Designing a minibinder for a DUF1090 protein

A histidine supplies the only aromatic ring in a largely helical, highly charged site on the target, a DUF1090 domain-containing protein from Enterobacterales.

Target sequence: MKHTHSLLAGLLMLAPAVPALAANPAATGCEAKRQDIEQQIRYARSNGNDHRIVGLEKALSEVNAHCTDSGLRAEREADAREKTRKVTEREQELAEARADGRADKIRKKERKLDEARAELEEARAALTQ

Starting 84-residue minibinder: QASLFGKGKLSSRERRALKRKIDSNYSAMREALLQALKDHPQALNNDGDVDYDAFFDFLDSLSDDEVQAFENTYYEYEGKVSAR

Here is the predicted structure of the unmutated complex.
Amino acid sequence: MKHTHSLLAGLLMLAPAVPALAANPAATGCEAKRQDIEQQIRYARSNGNDHRIVGLEKALSEVNAHCTDSGLRAEREADAREKTRKVTEREQELAEARADGRADKIRKKERKLDEARAELEEARAALTQ
Amino acid sequence: QASLFGKGKLSSRERRALKRKIDSNYSAMREALLQALKDHPQALNNDGDVDYDAFFDFLDSLSDDEVQAFENTYYEYEGKVSAR
């Protein structure tokens, strides 16, 4: 799925990028994270965004020094669990709003539930990257 | 180099484009922005999310140098988020 994988898609796109072309399908975990940061550095250089480059080079250094695939996997699993809990919370809030019967409140809780589901989908997609 | 948050007043088209970037589930930008806005709570709603009307009023109140300083703060957080 090209856009969910365009490095590229969920994790890679801090800016619009024509190379929303996926992270290479062979790259996962810390290597994919390094490649994403390197691509963002290239984008920042092409735009002359010197201050952004400093922050990204620092991020790359931290990944090179400390990222492990098992640690990254554990963090992503914890995030997915938290997002699952949030969805459950939003489902309960929507059920309460429906029992109360106020249409504006129901629509607000439906939007909050949709947002939580999108965040969970993003967290689950990160587990295969 | 182009300014991410604009120097001077953002047009309606620029505001919509920036809102789309922030509202996307590309979590590094959204999280970095929320961290950069911790010292500017007038730009946040009661849920801790961006209040876009107030956020654009905040940006409009800044001089070009102040926008640059805010952008530098945002990029510092962006790097920290990207490293996690």
């Amino acid at each position: 799925m090209k856009h969910t994988h365009s490095l590229l898609a969920g994790l890679l796109m801090l800016a619009p990028a024509v190379p929303a072309l996926a992270a290479n399908p062979a790259a996962t975990g810390c290597e994919a994270k390094r490649q994403d940061i390197e691509q963002q550095i290239r984008y920042a250089r092409s735009n002359g965004n010197d201050h952004r480059i400093v922050g990204l080079e620092k991020a790359l250094s931290e990944v090179n020094a400390h990222c492990t695939d098992s640690g990254l996997r554990a963090e992503r699993e914890a995030d997915a669990r938290e997002k699952t809990r949030k969805v459950t919370e939003r489902e309960q809030e929507l059920a309460e709003a429906r029992a109360d019967g106020r249409a504006d409140k129901i629509r607000k809780k439906e939007r909050k539930l949709d947002e939580a589901r999108a965040e969970l989908e993003e967290a689950r997609a990160a587990l295969t990257q | 180099q182009a300014s991410l948050f604009g120097k001077g007043k953002l047009s309606s088209r620029e505001r919509r484009a920036l809102k789309r970037k922030i509202d996307s589930n590309y979590s590094a930008m959204r999280e970095a922005l929320l961290q950069a806005l911790k010292d500017h709570p007038q730009a946040l709603n009661n849920d801790g999310d961006v209040d876009y009307d107030a956020f654009f009023d905040f940006l409009d109140s800044l001089s070009d140098d102040e926008v640059q300083a805010f952008e530098n703060t945002y990029y510092e957080y962006e790097g920290k988020v990207s490293a996690r």

All structures and effects here come from comparing computed models of the complex, not from measurement. Residues belong to the binder unless marked as the target's. The starting design is the first running best, and only an improved mutant replaces it.

1. What follows from changing arginine 30 to leucine, glutamate 78 to arginine and arginine 84 to histidine? Prediction: binding is greatly reduced. Glu78 originally pairs with target Arg52, so an arginine here may be repelled. Arg84 makes a backbone hydrogen bond to target Lys33, while Arg30 has no steady partner. The mutant cannot be placed reliably.

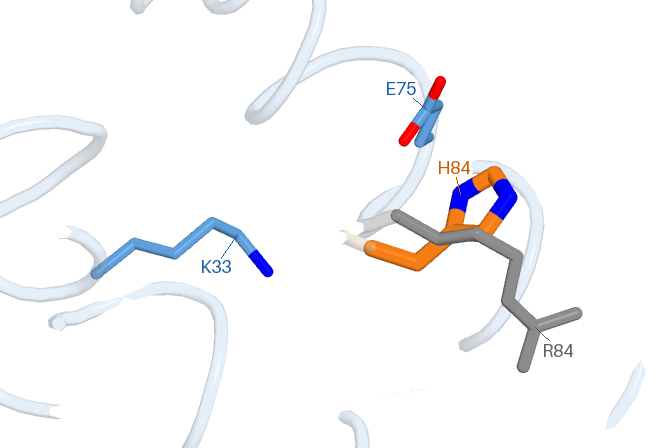
Arginine 84 to histidine, overlaid on the earlier pose by target Lys33 and Glu75, with the old side chain gray, the new orange and target residues blue. Here and below, any dashes link polar atoms that lie close in one sampled model; the text counts only contacts that most of the models share.

2. What about aspartate 49 to leucine, glutamate 78 to arginine and alanine 83 to leucine? Prediction: the effect is strongly negative, with no dependable pose. Likely costs are the salt bridges from Asp49 to target Lys112 and from Glu78 to target Arg52, plus crowding where Ala83 meets target Ala59.

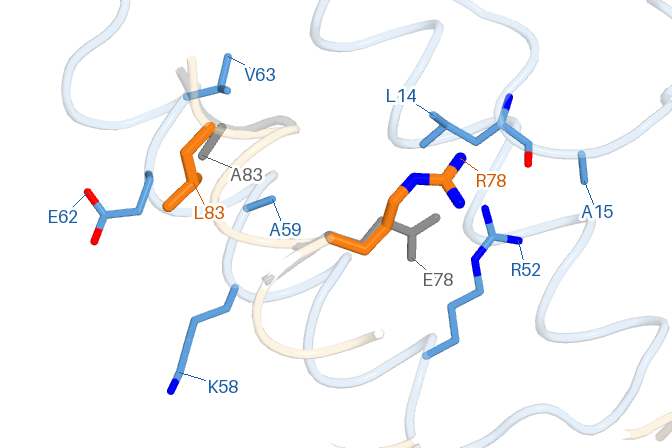
Alanine 83 to leucine and glutamate 78 to arginine, overlaid on the earlier pose by target Arg52 and Ala59.

3. How do glutamine 1 to serine, tyrosine 26 to serine and glycine 79 to alanine fare? Prediction: the mutant underperforms in silico. Beforehand, Gln1 rests against target Gly48, Tyr26 grazes target Glu122, and Gly79 skims target Gly55 and Ala59. The new pose is uncertain, leaving the cause open.

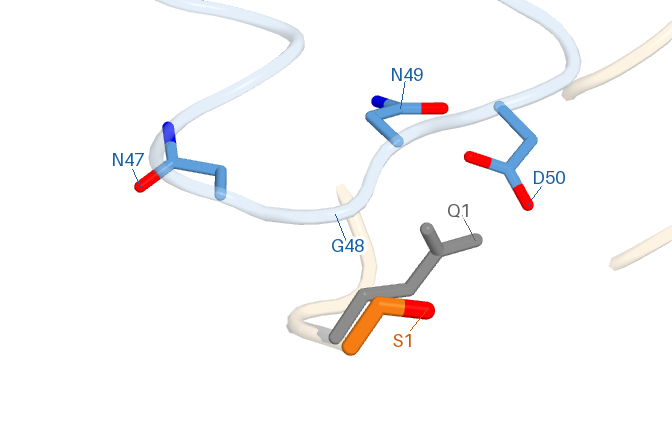
Glutamine 1 to serine, overlaid on the earlier pose by target Gly48 and Asn49.

4. What comes of asparagine 25 to lysine, tyrosine 26 to methionine and alanine 83 to histidine? Prediction: affinity is expected to fall sharply. The original loop residues only brush target Glu122, so bulk against target Ala59 may matter more, though no reliable pose confirms this.

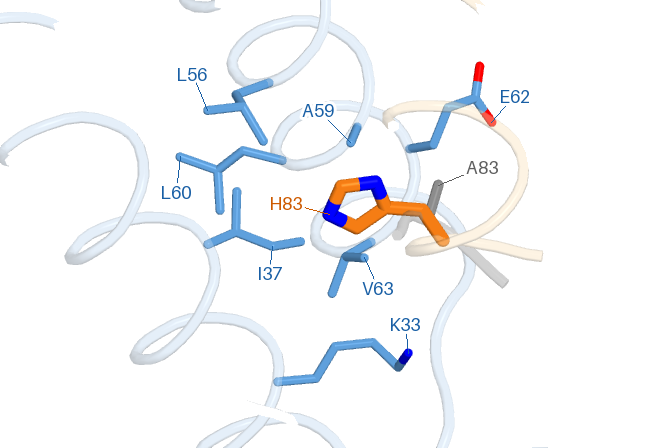
Alanine 83 to histidine, overlaid on the earlier pose by target Ala59 and Val63.

5. What does serine 82 to leucine do alone? Prediction: it is expected to enhance affinity. This helix 4 position keeps its backbone hydrogen bond to target Lys33 as the pose shifts. Leucine plausibly suits the nonpolar surface around target Ile37 better than serine does. Leu82 carries forward.

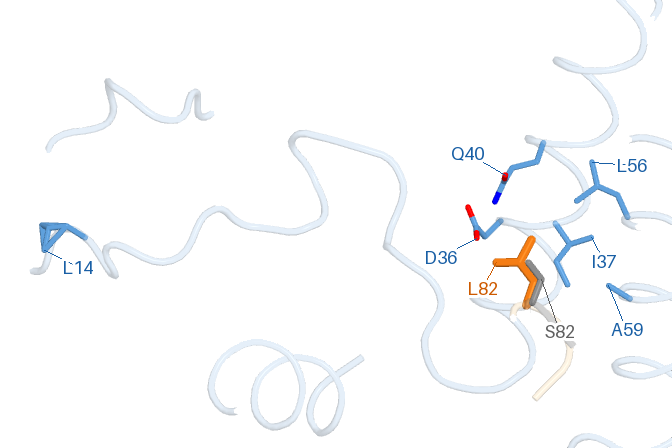
Serine 82 to leucine, with target Ile37 and Leu56.

6. What about aspartate 49 to glutamate, tyrosine 75 to threonine and alanine 83 to leucine? Prediction: binding is much reduced, and the pose is unresolved. Tyr75, on helix 4, hydrogen-bonds to target Asn49 and lies against target Arg52. Threonine is probably too short for both jobs, though the two lengthened side chains may also fit poorly.

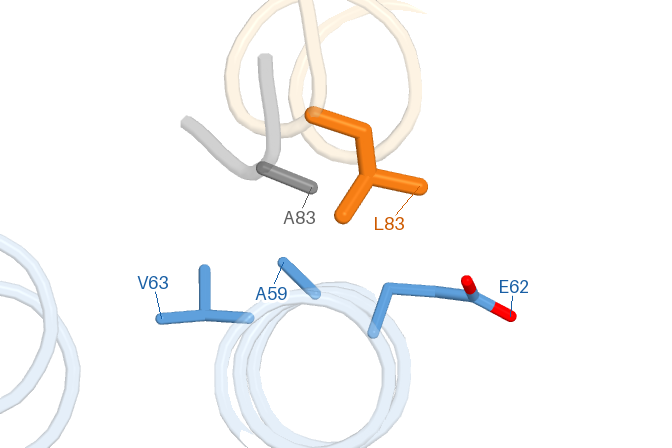
Alanine 83 to leucine, with target Ala59, Glu62 and Val63.

7. How do asparagine 25 to phenylalanine, serine 27 to proline and glutamate 76 to aspartate fare? Prediction: binding is essentially unchanged. In a shifted pose, Asp76 hydrogen-bonds to target His51, whereas Glu76 has no steady partner. Phe25 stays unengaged and Pro27 grazes target Glu122. The extra bond brings no net gain, so the running best stands.

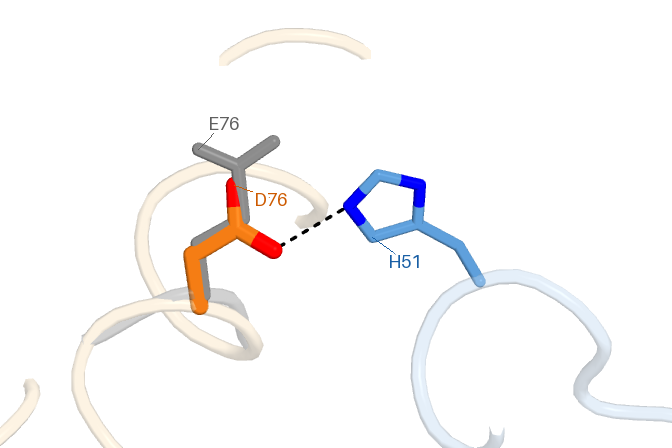
Glutamate 76 to aspartate, with target His51.

8. What follows from glutamine 1 to leucine, tyrosine 26 to glutamine and alanine 83 to tyrosine? Prediction: the mutant underperforms badly in silico. Tyr83 reaches beyond target Ala59 to target Glu62 and Val63, and Leu1 meets target Gly48. More contact need not mean better fit: the ring may force the accompanying shift in pose.

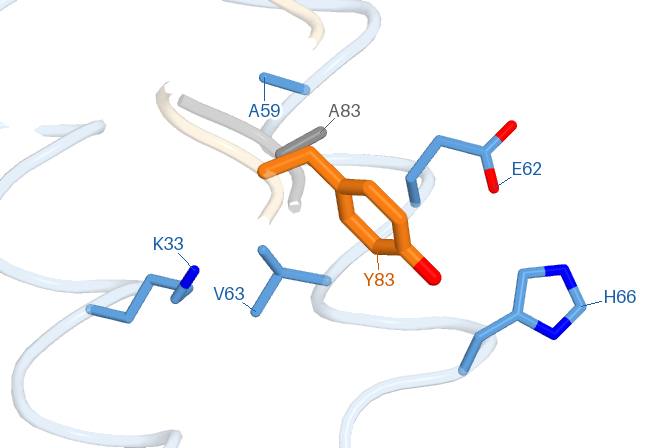
Alanine 83 to tyrosine, with target Ala59, Glu62 and Val63.

9. What comes of asparagine 45 to aspartate and glutamate 76 to aspartate? Prediction: the effect is positive. As the pose shifts, loop residue 45 turns a glancing contact with target Lys112 into a salt bridge, and Asp76 again bonds to target His51. Both pairings plausibly help, and both changes are kept.

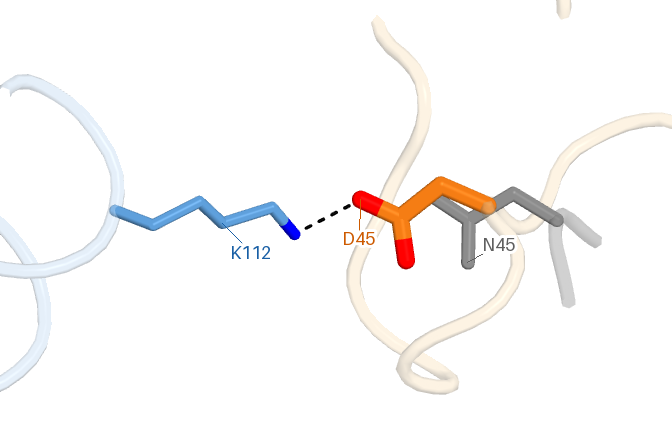
Asparagine 45 to aspartate, with target Lys112.

10. What about aspartate 23 to lysine, asparagine 25 to phenylalanine and tyrosine 26 to serine? Prediction: the mutant outperforms the running best in silico and replaces it. None of the new residues touches the target steadily, and faint contacts with target Glu122 vanish, so contacts do not explain the gain.

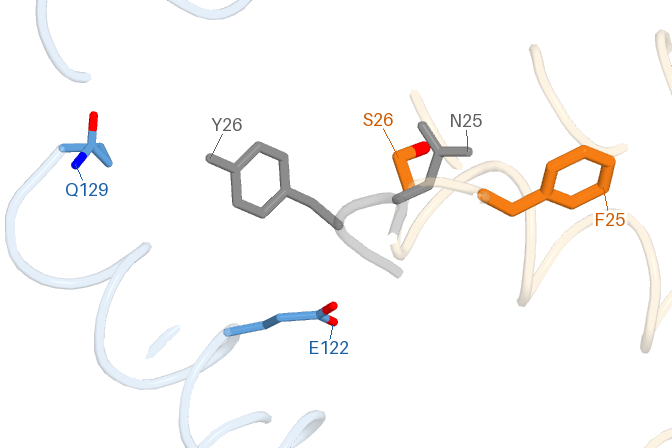
Tyrosine 26 to serine and asparagine 25 to phenylalanine, with target Glu122 and Gln129.

11. What does arginine 84 to asparagine do alone? Prediction: the effect is about neutral, and Arg84 stays. The terminal residue loses its salt bridge to target Glu75 but keeps the backbone hydrogen bond to target Lys33, suggesting that the bridge adds little.

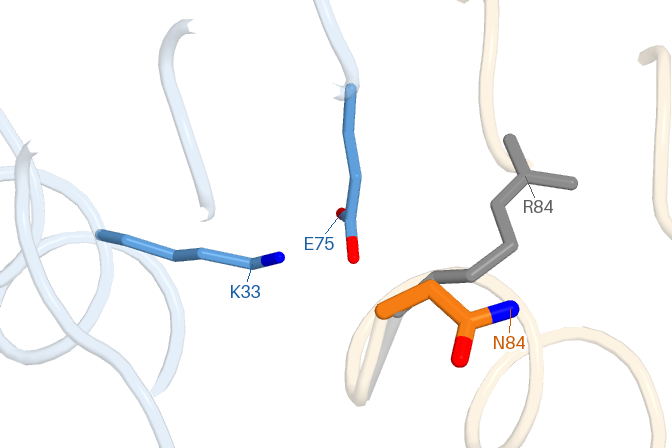
Arginine 84 to asparagine, with target Lys33 and Glu75.

12. How do aspartate 49 to arginine, tyrosine 75 to tryptophan and arginine 84 to phenylalanine fare? Prediction: they are expected to reduce affinity. Residue 49 trades target Lys112 for target Glu115 and Glu119. Trp75 still lies against target Arg52, but hydrogen bonds to target Asn49 and Lys33 disappear, perhaps outweighing the new salt bridges.

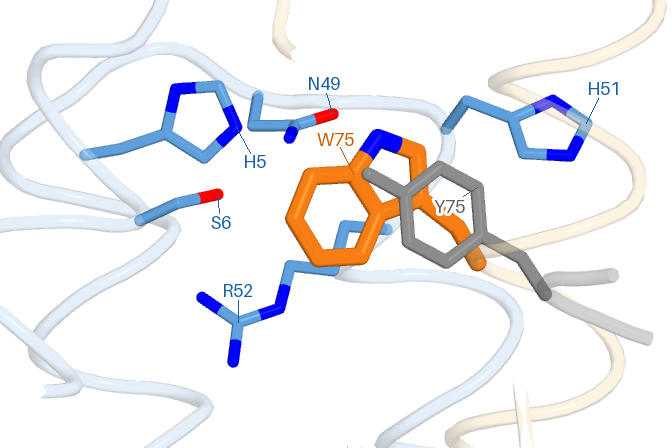
Tyrosine 75 to tryptophan, with target Asn49, His51 and Arg52.

13. What follows from aspartate 45 to proline, aspartate 49 to histidine and aspartate 76 to asparagine? Prediction: binding drops steeply. Two salt bridges to target Lys112 and the bond to target His51 go, and the binder sits differently. A hydrogen bond from His49 to target Glu115 apparently cannot replace three acids.

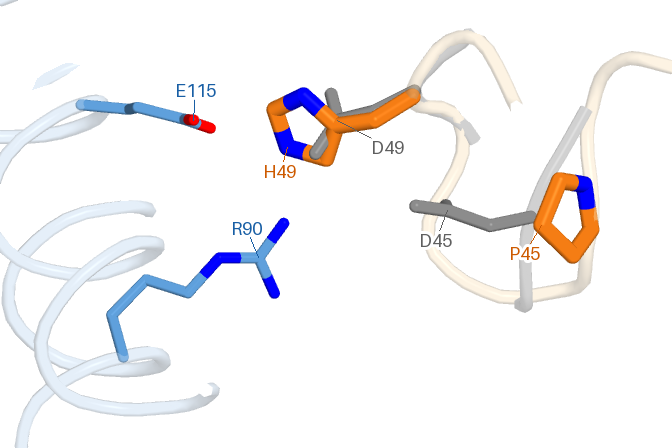
Aspartate 49 to histidine and aspartate 45 to proline, with target Arg90 and Glu115 and the old binder overlaid on the new pose.

14. What about aspartate 45 to proline, aspartate 76 to leucine and arginine 84 to lysine? Prediction: the effect is negative. Pro45 cannot pair with target Lys112, Leu76 leaves target His51 for target Lys58, and Lys84 retains only the backbone bond. The lost polar pairings may be responsible, including that of Arg30 with target Glu119 as the pose shifts.

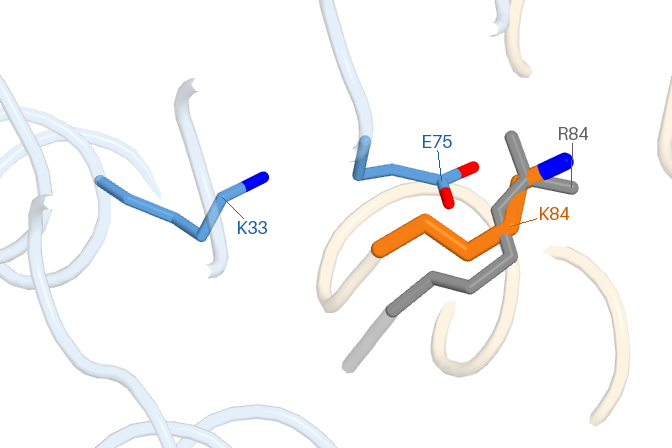
Arginine 84 to lysine, with target Lys33 and Glu75.

15. What comes of serine 27 to proline, phenylalanine 70 to leucine and tyrosine 74 to valine? Prediction: they are expected to boost binding, and all carry forward. Residue 27 still only grazes target Glu122, and the two helix 4 positions remain unengaged. The benefit may be indirect, since Lys23 gains a salt bridge to target Glu115 and Leu82 settles against target Ile37.

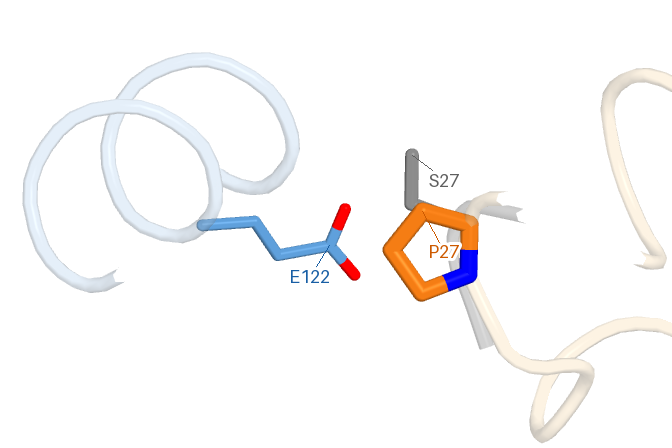
Serine 27 to proline, with target Glu122.

16. How do aspartate 49 to glutamine, tyrosine 75 to asparagine and glutamate 78 to tyrosine fare? Prediction: binding is greatly diminished. Gln49 gives up salt bridges to target Lys86 and Lys112. Asn75 and Tyr78 still touch target Arg52, but its salt bridge and the bond to target Asn49 are gone. Neutral groups seem poor substitutes beside these basic residues.

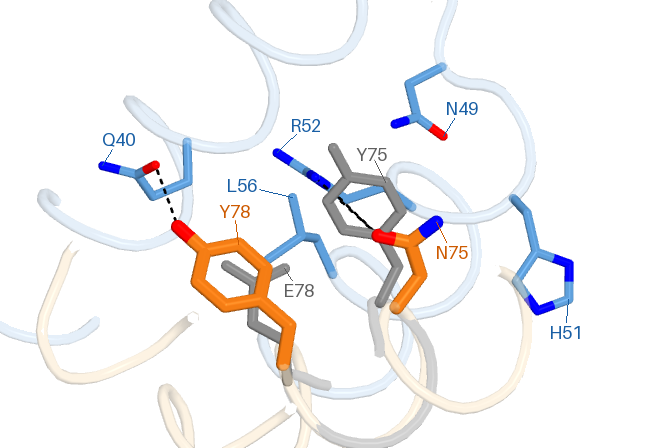
Tyrosine 75 to asparagine and glutamate 78 to tyrosine, with target Gln40, Asn49 and Arg52.

17. What about tyrosine 75 to glutamate, leucine 82 to lysine and arginine 84 to glutamate? Prediction: a large loss of affinity is expected, with no trustworthy pose. Charges replace the ring against target Arg52 and the leucine against target Ile37, probably spoiling both fits, while Glu84 may repel target Glu75.

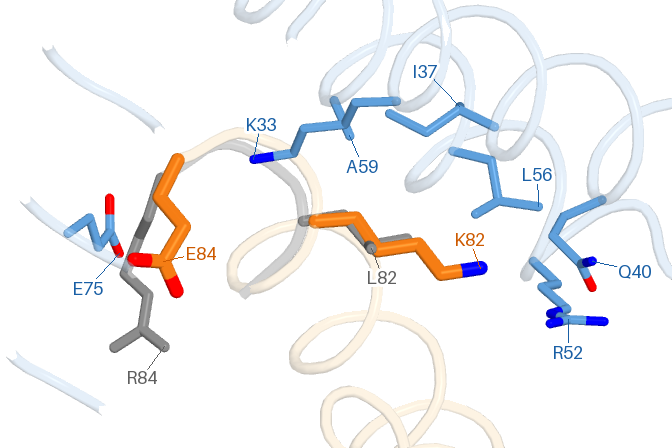
Leucine 82 to lysine and arginine 84 to glutamate, overlaid on the earlier pose by target Ile37 and Glu75.

18. What follows from glutamine 1 to leucine, alanine 2 to leucine and aspartate 76 to proline? Prediction: the effect is strongly negative, and placement is uncertain. Gln1 and Ala2 originally lie along target Asn47 to Asn49. Proline removes the group that bonds to target His51 and may also distort helix 4.

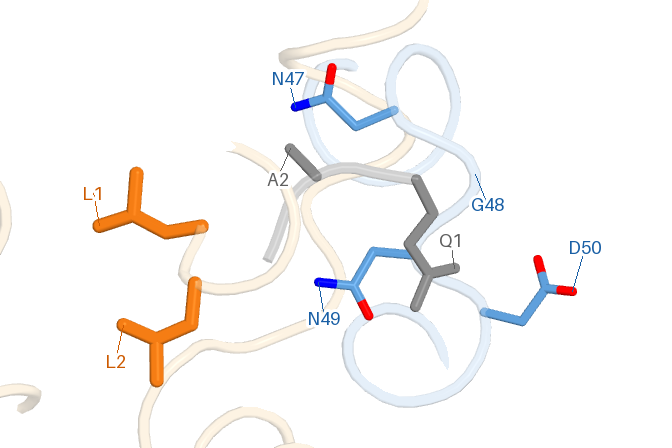
Glutamine 1 and alanine 2 to leucine, overlaid on the earlier pose by target Asn47, Gly48 and Asn49.

19. What comes of arginine 30 to tyrosine and aspartate 47 to serine? Prediction: binding is reduced. Tyr30, on helix 2, forfeits salt bridges to target Glu119 and Glu122. Ser47 swaps a bridge to target Lys112 for hydrogen bonds to target Arg90 and Glu93, which seemingly fail to compensate.

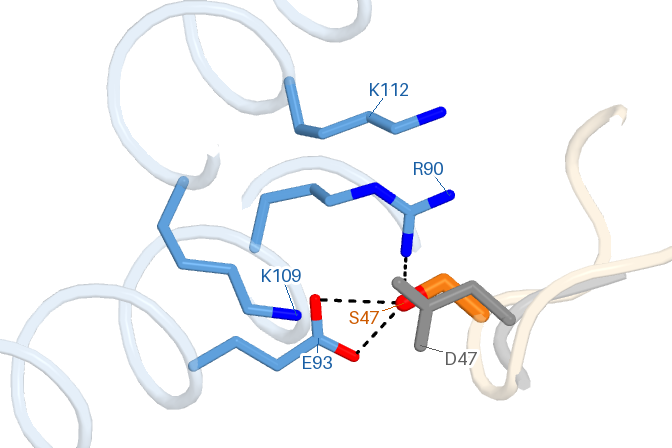
Aspartate 47 to serine, with target Arg90, Glu93 and Lys112.

The overall best is mutant 15, predicted to bind far better than the start: QASLFGKGKLSSRERRALKRKIKSFSPAMREALLQALKDHPQALDNDGDVDYDAFFDFLDSLSDDEVQALENTVYDYEGKVLAR

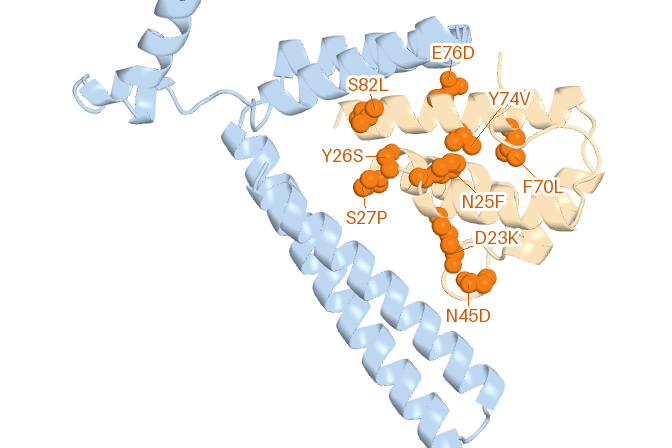
The final complex, with the target pale blue, the binder pale orange and side chains differing from the start as orange spheres.

The predictions favor a helix 4 that offers Tyr75 to target Asn49 and Arg52, Asp76 to target His51, Glu78 to target Arg52, nonpolar Leu82 to target Ile37 and small Ala83 to target Ala59. Of these, only Leu82 is tested alone. At position 84, the backbone bond appears to matter more than the charge.

Elsewhere they favor complementary charges: aspartates 45, 47 and 49 around target Lys112, and Lys23 and Arg30 facing target Glu115, Glu119 and Glu122. They argue against removing or reversing these charges, replacing Tyr75, enlarging Ala83 or putting proline at position 76.